# Mutating a minibinder against a DUF4286 family protein

The target was a DUF4286 family protein from unclassified Flavobacteriales.

Target sequence: MIIYNVTVTLNENIHSRWVEWIRHEHIPEVLSTRLFKKAVLSRIISDKELTYAIAYYAENSSKLESYKKNYSNQLRQKSFEKFGDSALSFRTELEFIDEFVI

Starting binder sequence: SERLRLAKATYQLLEEAFERVHAEVQREIERGGRNSAAARIRLNQLIEAFEWAVEEGEAQIRAGDDERLRQYVRAMRRILEKLRRLAAELA

Here is the predicted structure of the unmutated complex.
């Protein structure tokens, strides 16, 4: 399993619009590709930055590569058209090792 | 416009390259920098590419102001700042 983590730093003036959009439009659109099993949206607790992390869970690297090949560019374009440099993203890929629950 | 199409394509290419080079450099820092020469070369090449793209974008803004073009140039400038910090860490 691969975690495709998207970190997004926001300007304050678009914060509410971005959260509304990410929750109700963008994340559902990414999930509608059916290449990810789930998404986890979190906010970094910080006095210095307004930053969110979205962890998308792909079953394997083949599904993530399919997303990157077929969808990633158009979805990045939609985001930049809507928010420009007020919402700047950075992507990392994580190998899922294990999960520990009580 | 053609200027916006070019700025958008340039930004997409350079942003993807930034994410790849950033991951490579972070791995070299974690390894203590023993094999960092290739990573330093790629990082410096990418810094030069972003510097060129910002200069070109600023010239295009001077030739005809456009808010979306300014957005691309500002986004590239912010990545360039991150790359320069990363280069300082690797040094």
């Amino acid at each position: 399993m691969i975690i495709y983590n998207v970190t997004v730093t926001l300007n304050e003036n678009i914060h509410s619009r971005w959260v509304e959009w990410i929750r109700h439009e963008h994340i559902p659109e990414v999930l509608s590709t059916r290449l990810f099993k789930k998404a986890v949206l979190s906010r970094i607790i910080s006095d210095k930055e307004l930053t969110y992390a979205i962890a998308y869970y792909a079953e394997n690297s083949s599904k993530l590569e399919s997303y990157k090949k077929n969808y990633s560019n158009q979805l990045r374009q939609k985001s930049f058209e809507k928010f420009g440099d007020s919402a700047l993203s950075f992507r990392t890929e994580l190998e899922f090792i294990d999960e520990f629950v009580i | 416009s053609e200027r916006l199409r070019l700025a958008k394509a340039t930004y997409q290419l350079l942003e993807e390259a930034f994410e790849r080079v950033h991951a490579e450099v972070q791995r070299e820092i974690e390894r203590g920098g023993r094999n960092s020469a290739a990573a330093r070369i790629r990082l410096n090449q990418l810094i030069e590419a972003f510097e060129w793209a910002v200069e070109e974008g600023e010239a295009q803004i001077r030739a005809g102001d456009d808010e979306r073009l300014r957005q691309y140039v500002r986004a590239m400038r912010r990545i360039l700042e991150k790359l320069r910090r990363l280069a300082a860490e690797l040094a």

All structures and binding outcomes described here were computed, and none was measured in an experiment.

## 1. F18I/E19N/R78H

F18I/E19N/R78H was predicted to diminish binding sharply against the starting design, which remained the template (the best design so far). In helix 1, Phe18 and Glu19 had rested against target Phe90, with Glu19 also forming salt bridges to target Arg76 and Arg91. In helix 3, Arg78 had hydrogen-bonded to the backbone of target Asp85. The variant could not be placed reliably on the target, and the loss could not be assigned to any one mutation.

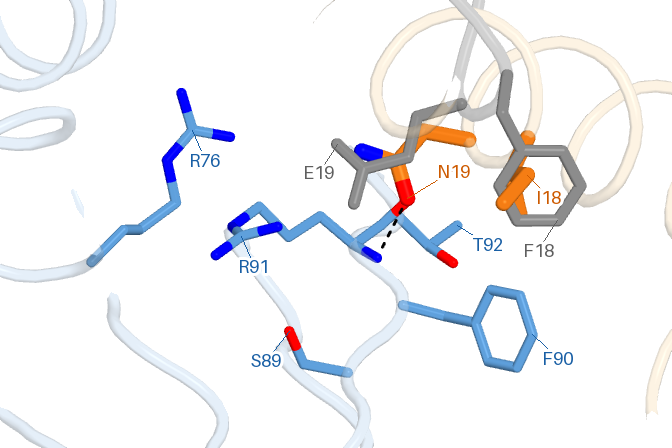
E19N and F18I near target Arg76, Phe90 and Arg91, with old side chains in gray, new ones in orange and target residues in blue. Here and below, any dashes link polar atoms that lie close in one sampled model; the discussion ignores those that don't recur across predictions.

## 2. E16T

E16T left predicted binding essentially unchanged and was not kept. Glu16 in helix 1 had only grazed target Asn73 and Arg76, and threonine still brushed Arg76. The glutamate probably contributed little, so there was little to lose.

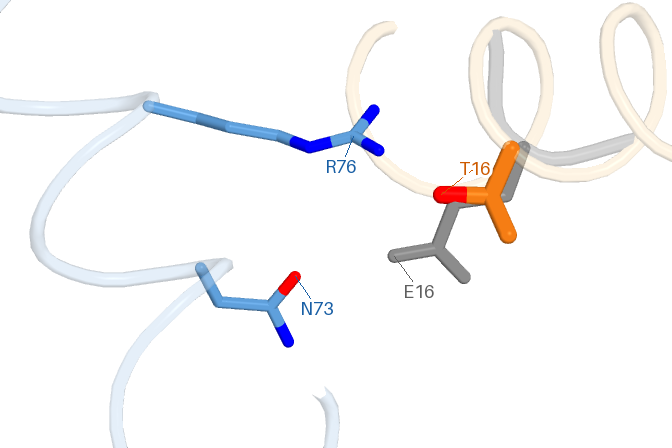
E16T beside target Asn73 and Arg76.

## 3. R74Y

Predicted binding was greatly diminished by R74Y. Arg74 in helix 3 had lain against target Asp85 in a salt bridge, whereas the variant had no dependable binding pose. Tyrosine carries no positive charge, which suggested that the charge pairing mattered. The template kept Arg74.

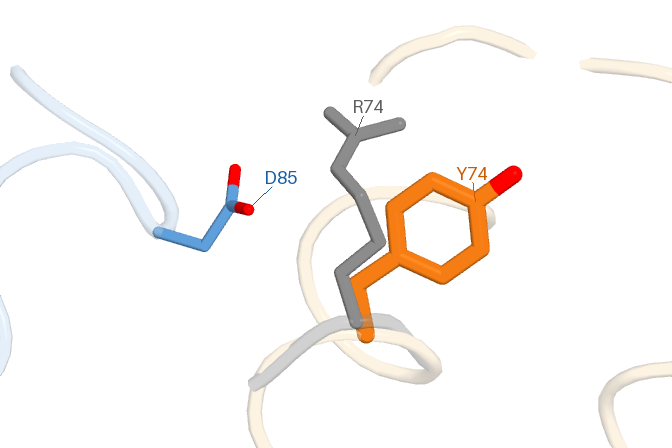
R74Y beside target Asp85, with the variant overlaid on the template's pose.

## 4. R78N

R78N was predicted to diminish binding and was dropped. Binder Arg78 had donated a hydrogen bond to the backbone of target Asp85 and leaned on target Leu88. With asparagine, the binder's placement became uncertain. Asparagine can also donate hydrogen bonds, but it may have been too short to reach.

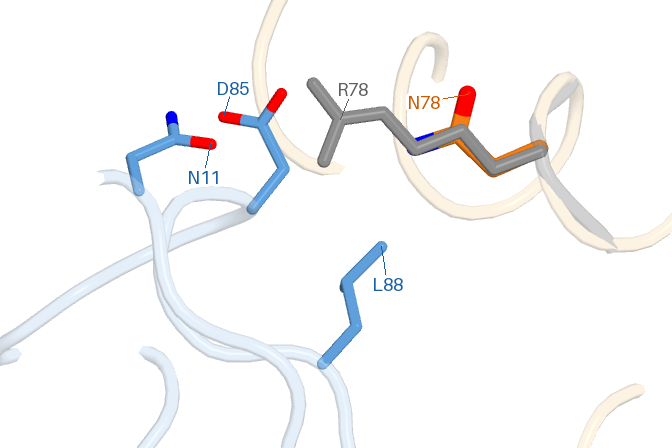
R78N near target Asn11, Asp85 and Leu88, with the variant overlaid on the template's pose.

## 5. K8E

The charge reversal K8E diminished predicted binding, so Lys8 stayed. This helix 1 lysine had run alongside target Gln77 and hydrogen-bonded to it. No trustworthy complex emerged for the variant. One possible reason was that glutamate cannot replace lysine as a hydrogen-bond donor.

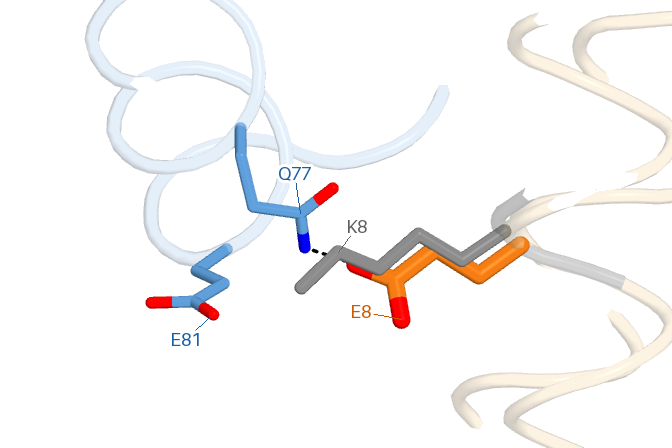
K8E near target Gln77 and Glu81.

## 6. F18I/E19V/A75F

Together, F18I/E19V/A75F were predicted to diminish binding severely, and none was retained. Binder Phe18 and Glu19 had covered target Phe90, while Ala75 in helix 3 had sat against target Phe80. The variant found no reliable pose. Valine could not form the salt bridges of Glu19, and phenylalanine may have crowded the space that alanine had fitted, but these effects could not be separated.

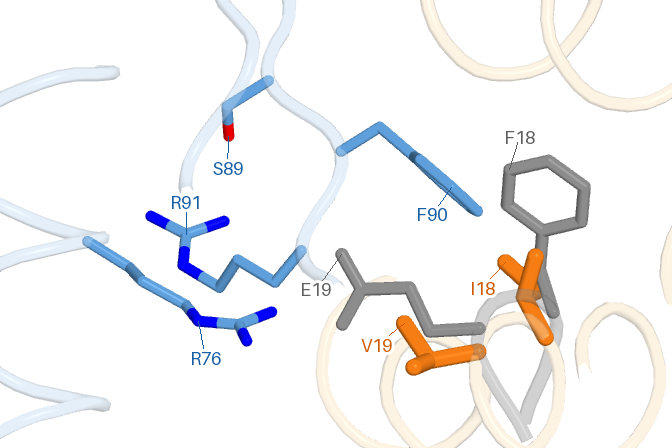
E19V and F18I near target Arg76, Phe90 and Arg91, with the variant superposed on the template's pose.

## 7. E15Y/Q71L/R78E

E15Y/Q71L/R78E was predicted neither to boost nor to diminish binding appreciably, and the template stood. Binder Glu15 had paired with target Arg76, Gln71 had touched target Phe80 and Asp85, and Arg78 had engaged target Asp85 and Leu88. The variant docked differently, with none of the new residues in lasting contact. The tie therefore did not show that the original interface tolerated these mutations.

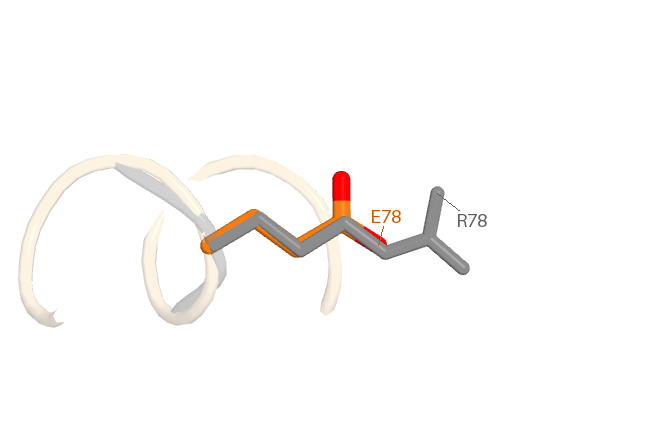
R78E with the template overlaid on the new pose and no target residue near enough to draw.

## 8. E19Q

E19Q was predicted to diminish binding drastically and was discarded. Besides its salt bridges to target Arg76 and Arg91, binder Glu19 had hydrogen-bonded to the Arg91 backbone. Glutamine has nearly the same shape and can still accept hydrogen bonds, yet the variant could not be docked with confidence. This pointed to the negative charge as the important feature.

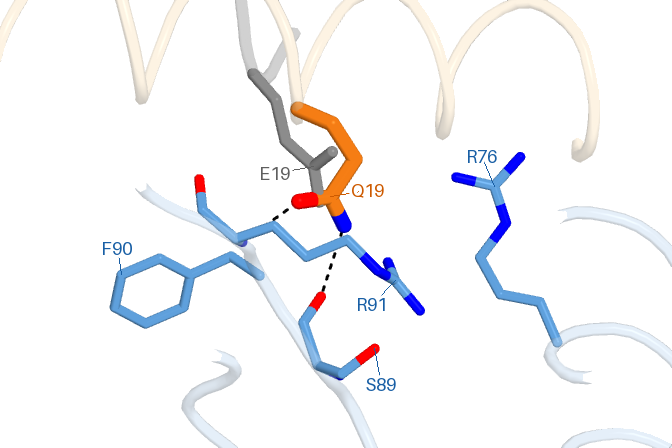
E19Q near target Arg76, Phe90 and Arg91.

## 9. Q71L

On its own, Q71L greatly diminished predicted binding, and Gln71 was kept. This helix 3 residue had contacted both the ring of target Phe80 and the acidic Asp85, while leucine left the pose unresolved. A purely hydrophobic side chain may have suited this partly polar spot poorly. Variant 7 had carried the same mutation without a net loss, but alongside other mutations and in another pose.

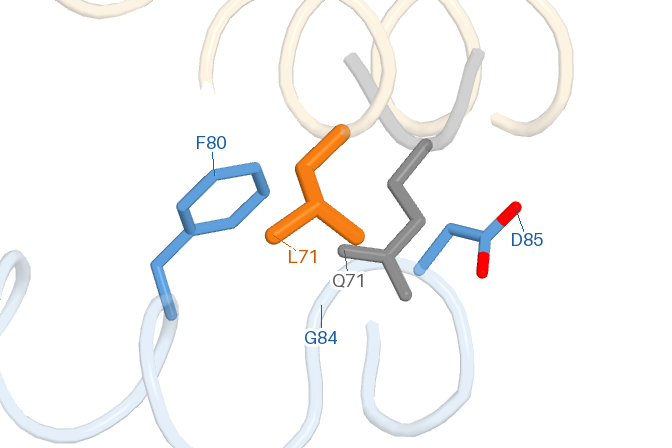
Q71L near target Phe80, Gly84 and Asp85.

## 10. F18Y/E19Y/Y72T

Predicted binding held roughly level with F18Y/E19Y/Y72T, which was not adopted. Binder Phe18 and Glu19 had met the target strand around Phe90, and Tyr72 in helix 3 had pressed on target Phe80. The binder shifted to an arrangement in which none of the replacements made consistent contact. That may be why losing the acid at position 19 was tolerated here, although these contacts did not explain the tie.

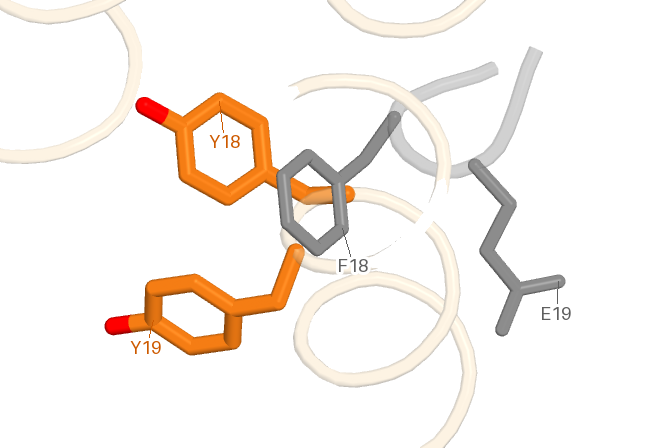
E19Y and F18Y with the template overlaid on the new pose and no target residue within drawing range.

## 11. Q12F

Q12F was predicted to boost binding and became the new template. Gln12 in helix 1 had merely skimmed target Asn73 and Gln77. Phenylalanine instead settled against Arg76, Gln77 and Phe80 on the target helix. Its ring probably filled underused space, burying surface against Phe80 and the nonpolar stems of the arginine and glutamine.

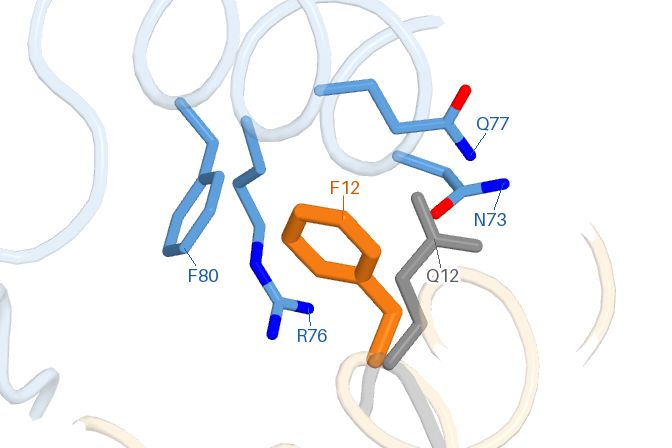
Q12F near target Asn73, Arg76, Gln77 and Phe80.

## 12. H22A/Q71M/Y72W

Against the Phe12 template, H22A/Q71M/Y72W was predicted to diminish binding steeply and was set aside. His22 in helix 1 had rested on target Phe90, and binder Gln71 and Tyr72 on target Phe80. The variant gave no credible pose. Alanine may have left a gap, tryptophan may have been too bulky, and methionine removed the polar amide at position 71, as leucine had. Any of these could have contributed.

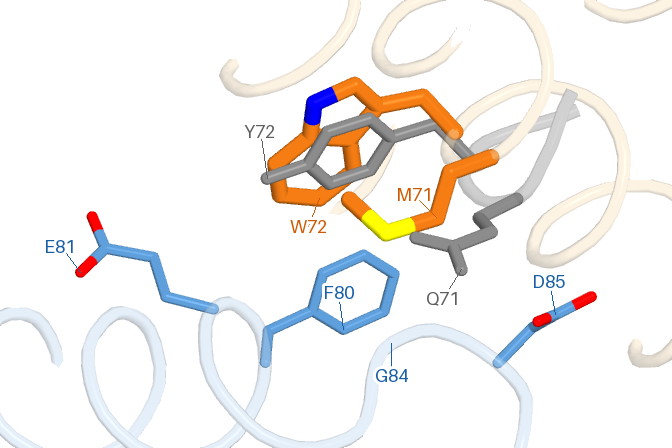
Q71M and Y72W near target Phe80, Glu81 and Asp85.

## 13. A75P

With A75P, predicted binding was much diminished, so the template was unchanged. Binder Ala75 had fitted against target Phe80, but the variant bound in another orientation with no persistent contact from Pro75. Proline lacks the backbone NH that a helix uses for hydrogen bonding, so it may have distorted helix 3.

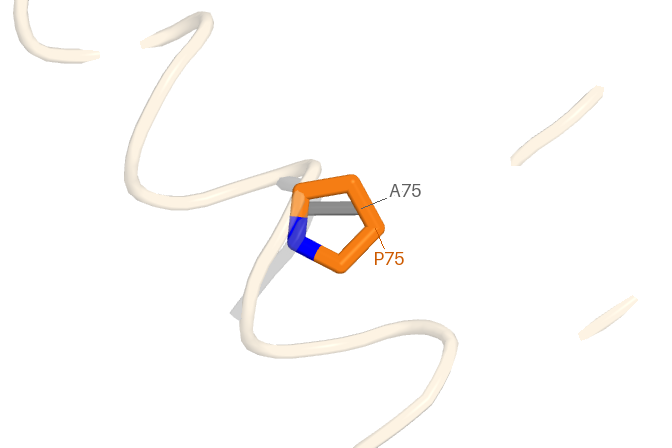
A75P with the template superposed on the new pose and no target residue close enough to show.

## 14. E19Q/R68E/R74H

E19Q/R68E/R74H was predicted to diminish binding heavily and was not carried forward. In this template, Glu19 had formed a salt bridge with target Arg91, and Arg74 with target Asp85. Arg68 in helix 3 had paired with target Glu81 and hydrogen-bonded to the backbone of Phe80 and Glu81. The variant lacked a reliable placement, plausibly because each mutation removed or reversed a complementary charge. Since E19Q alone had already been very damaging, the cost of the other mutations remained unknown.

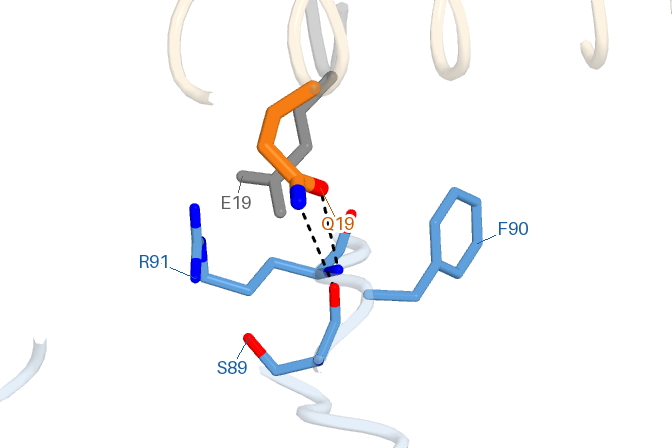
E19Q near target Ser89, Phe90 and Arg91.

## 15. E16D/E19D/A63L

E16D/E19D/A63L was predicted to boost binding greatly, and all three mutations entered the template. Where binder Glu16 had hardly reached target Arg76, Asp16 formed a salt bridge with it. Binder Asp19 gave up the contact with target Phe90 but preserved the packing, salt bridge and backbone hydrogen bond with Arg91. Position 63 in helix 2 had no stable target contact before or after. The shorter acids may have placed their charges better against the arginines, but no mutation was tested alone, and an indirect effect of Leu63 could not be excluded.

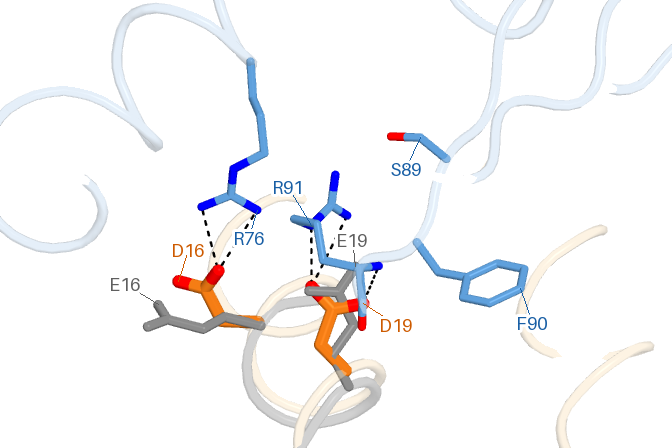
E19D and E16D near target Arg76, Phe90 and Arg91.

## 16. E15Q/R34E/Q71P

E15Q/R34E/Q71P strongly diminished predicted binding and was not kept. Binder Glu15 had bridged target Arg76 and Arg91, whereas neutral Gln15 held no regular contact in the variant's altered pose. Pro71 only grazed target Phe80, where Gln71 had packed, and binder loop position 34 made no sustained contact in either design. The lost charge at position 15 and a proline in helix 3 were both plausible causes.

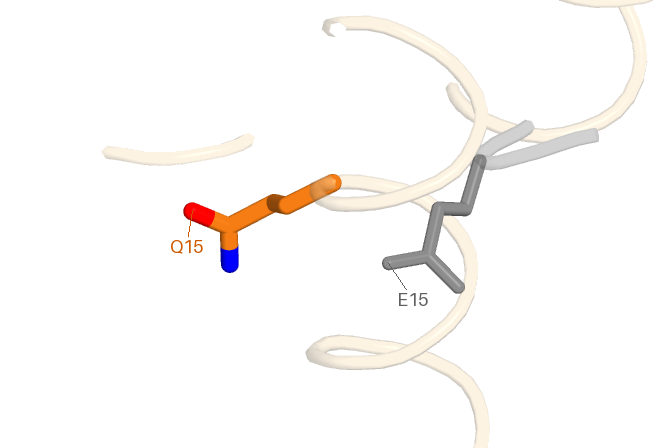
E15Q with the template overlaid on the new pose and no target residue near enough to show.

## The resulting design and what the target wanted

The best design was variant 15, which carried Q12F/E16D/E19D/A63L relative to the start. It had a confidently modelled interface and was predicted to bind far better than the starting binder.

Final sequence: SERLRLAKATYFLLEDAFDRVHAEVQREIERGGRNSAAARIRLNQLIEAFEWAVEEGEAQIRLGDDERLRQYVRAMRRILEKLRRLAAELA

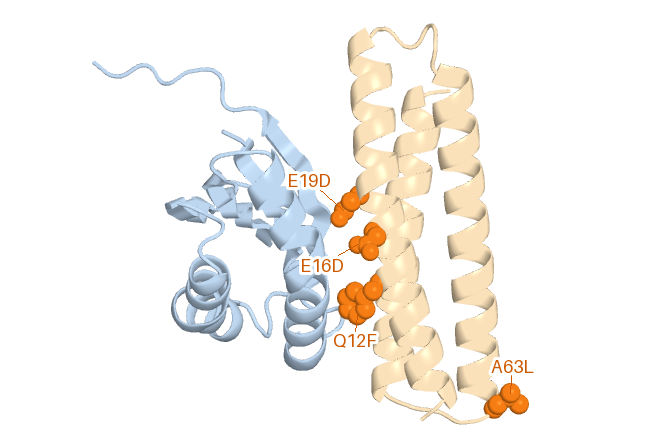
The whole final complex, with the target in pale blue, the binder in pale orange and the side chains that differ from the start as orange spheres.

On binder helix 1, the predictions favored acidic residues at positions 15, 16 and 19, facing target Arg76 and Arg91. The case for charge was clearest at 19, and the best design had aspartate at both 16 and 19. They also favored phenylalanine at 12, which joined Tyr11 against target Phe80. Binder Phe18 and His22 supplied rings against target Phe90, though neither was mutated alone, and lysine was preferred to glutamate at 8, beside target Gln77.

On helix 3, the predictions favored long, positive side chains, with Arg74 and Arg78 at target Asp85 and, less certainly, Arg68 at target Glu81. Polar Gln71, aromatic Tyr72 and small Ala75 completed the binder's packing around target Phe80. The changes to avoid in this modelled pose were neutralizing position 19, giving up the arginines at 74 or 78, making position 71 hydrophobic, and placing proline in helix 3.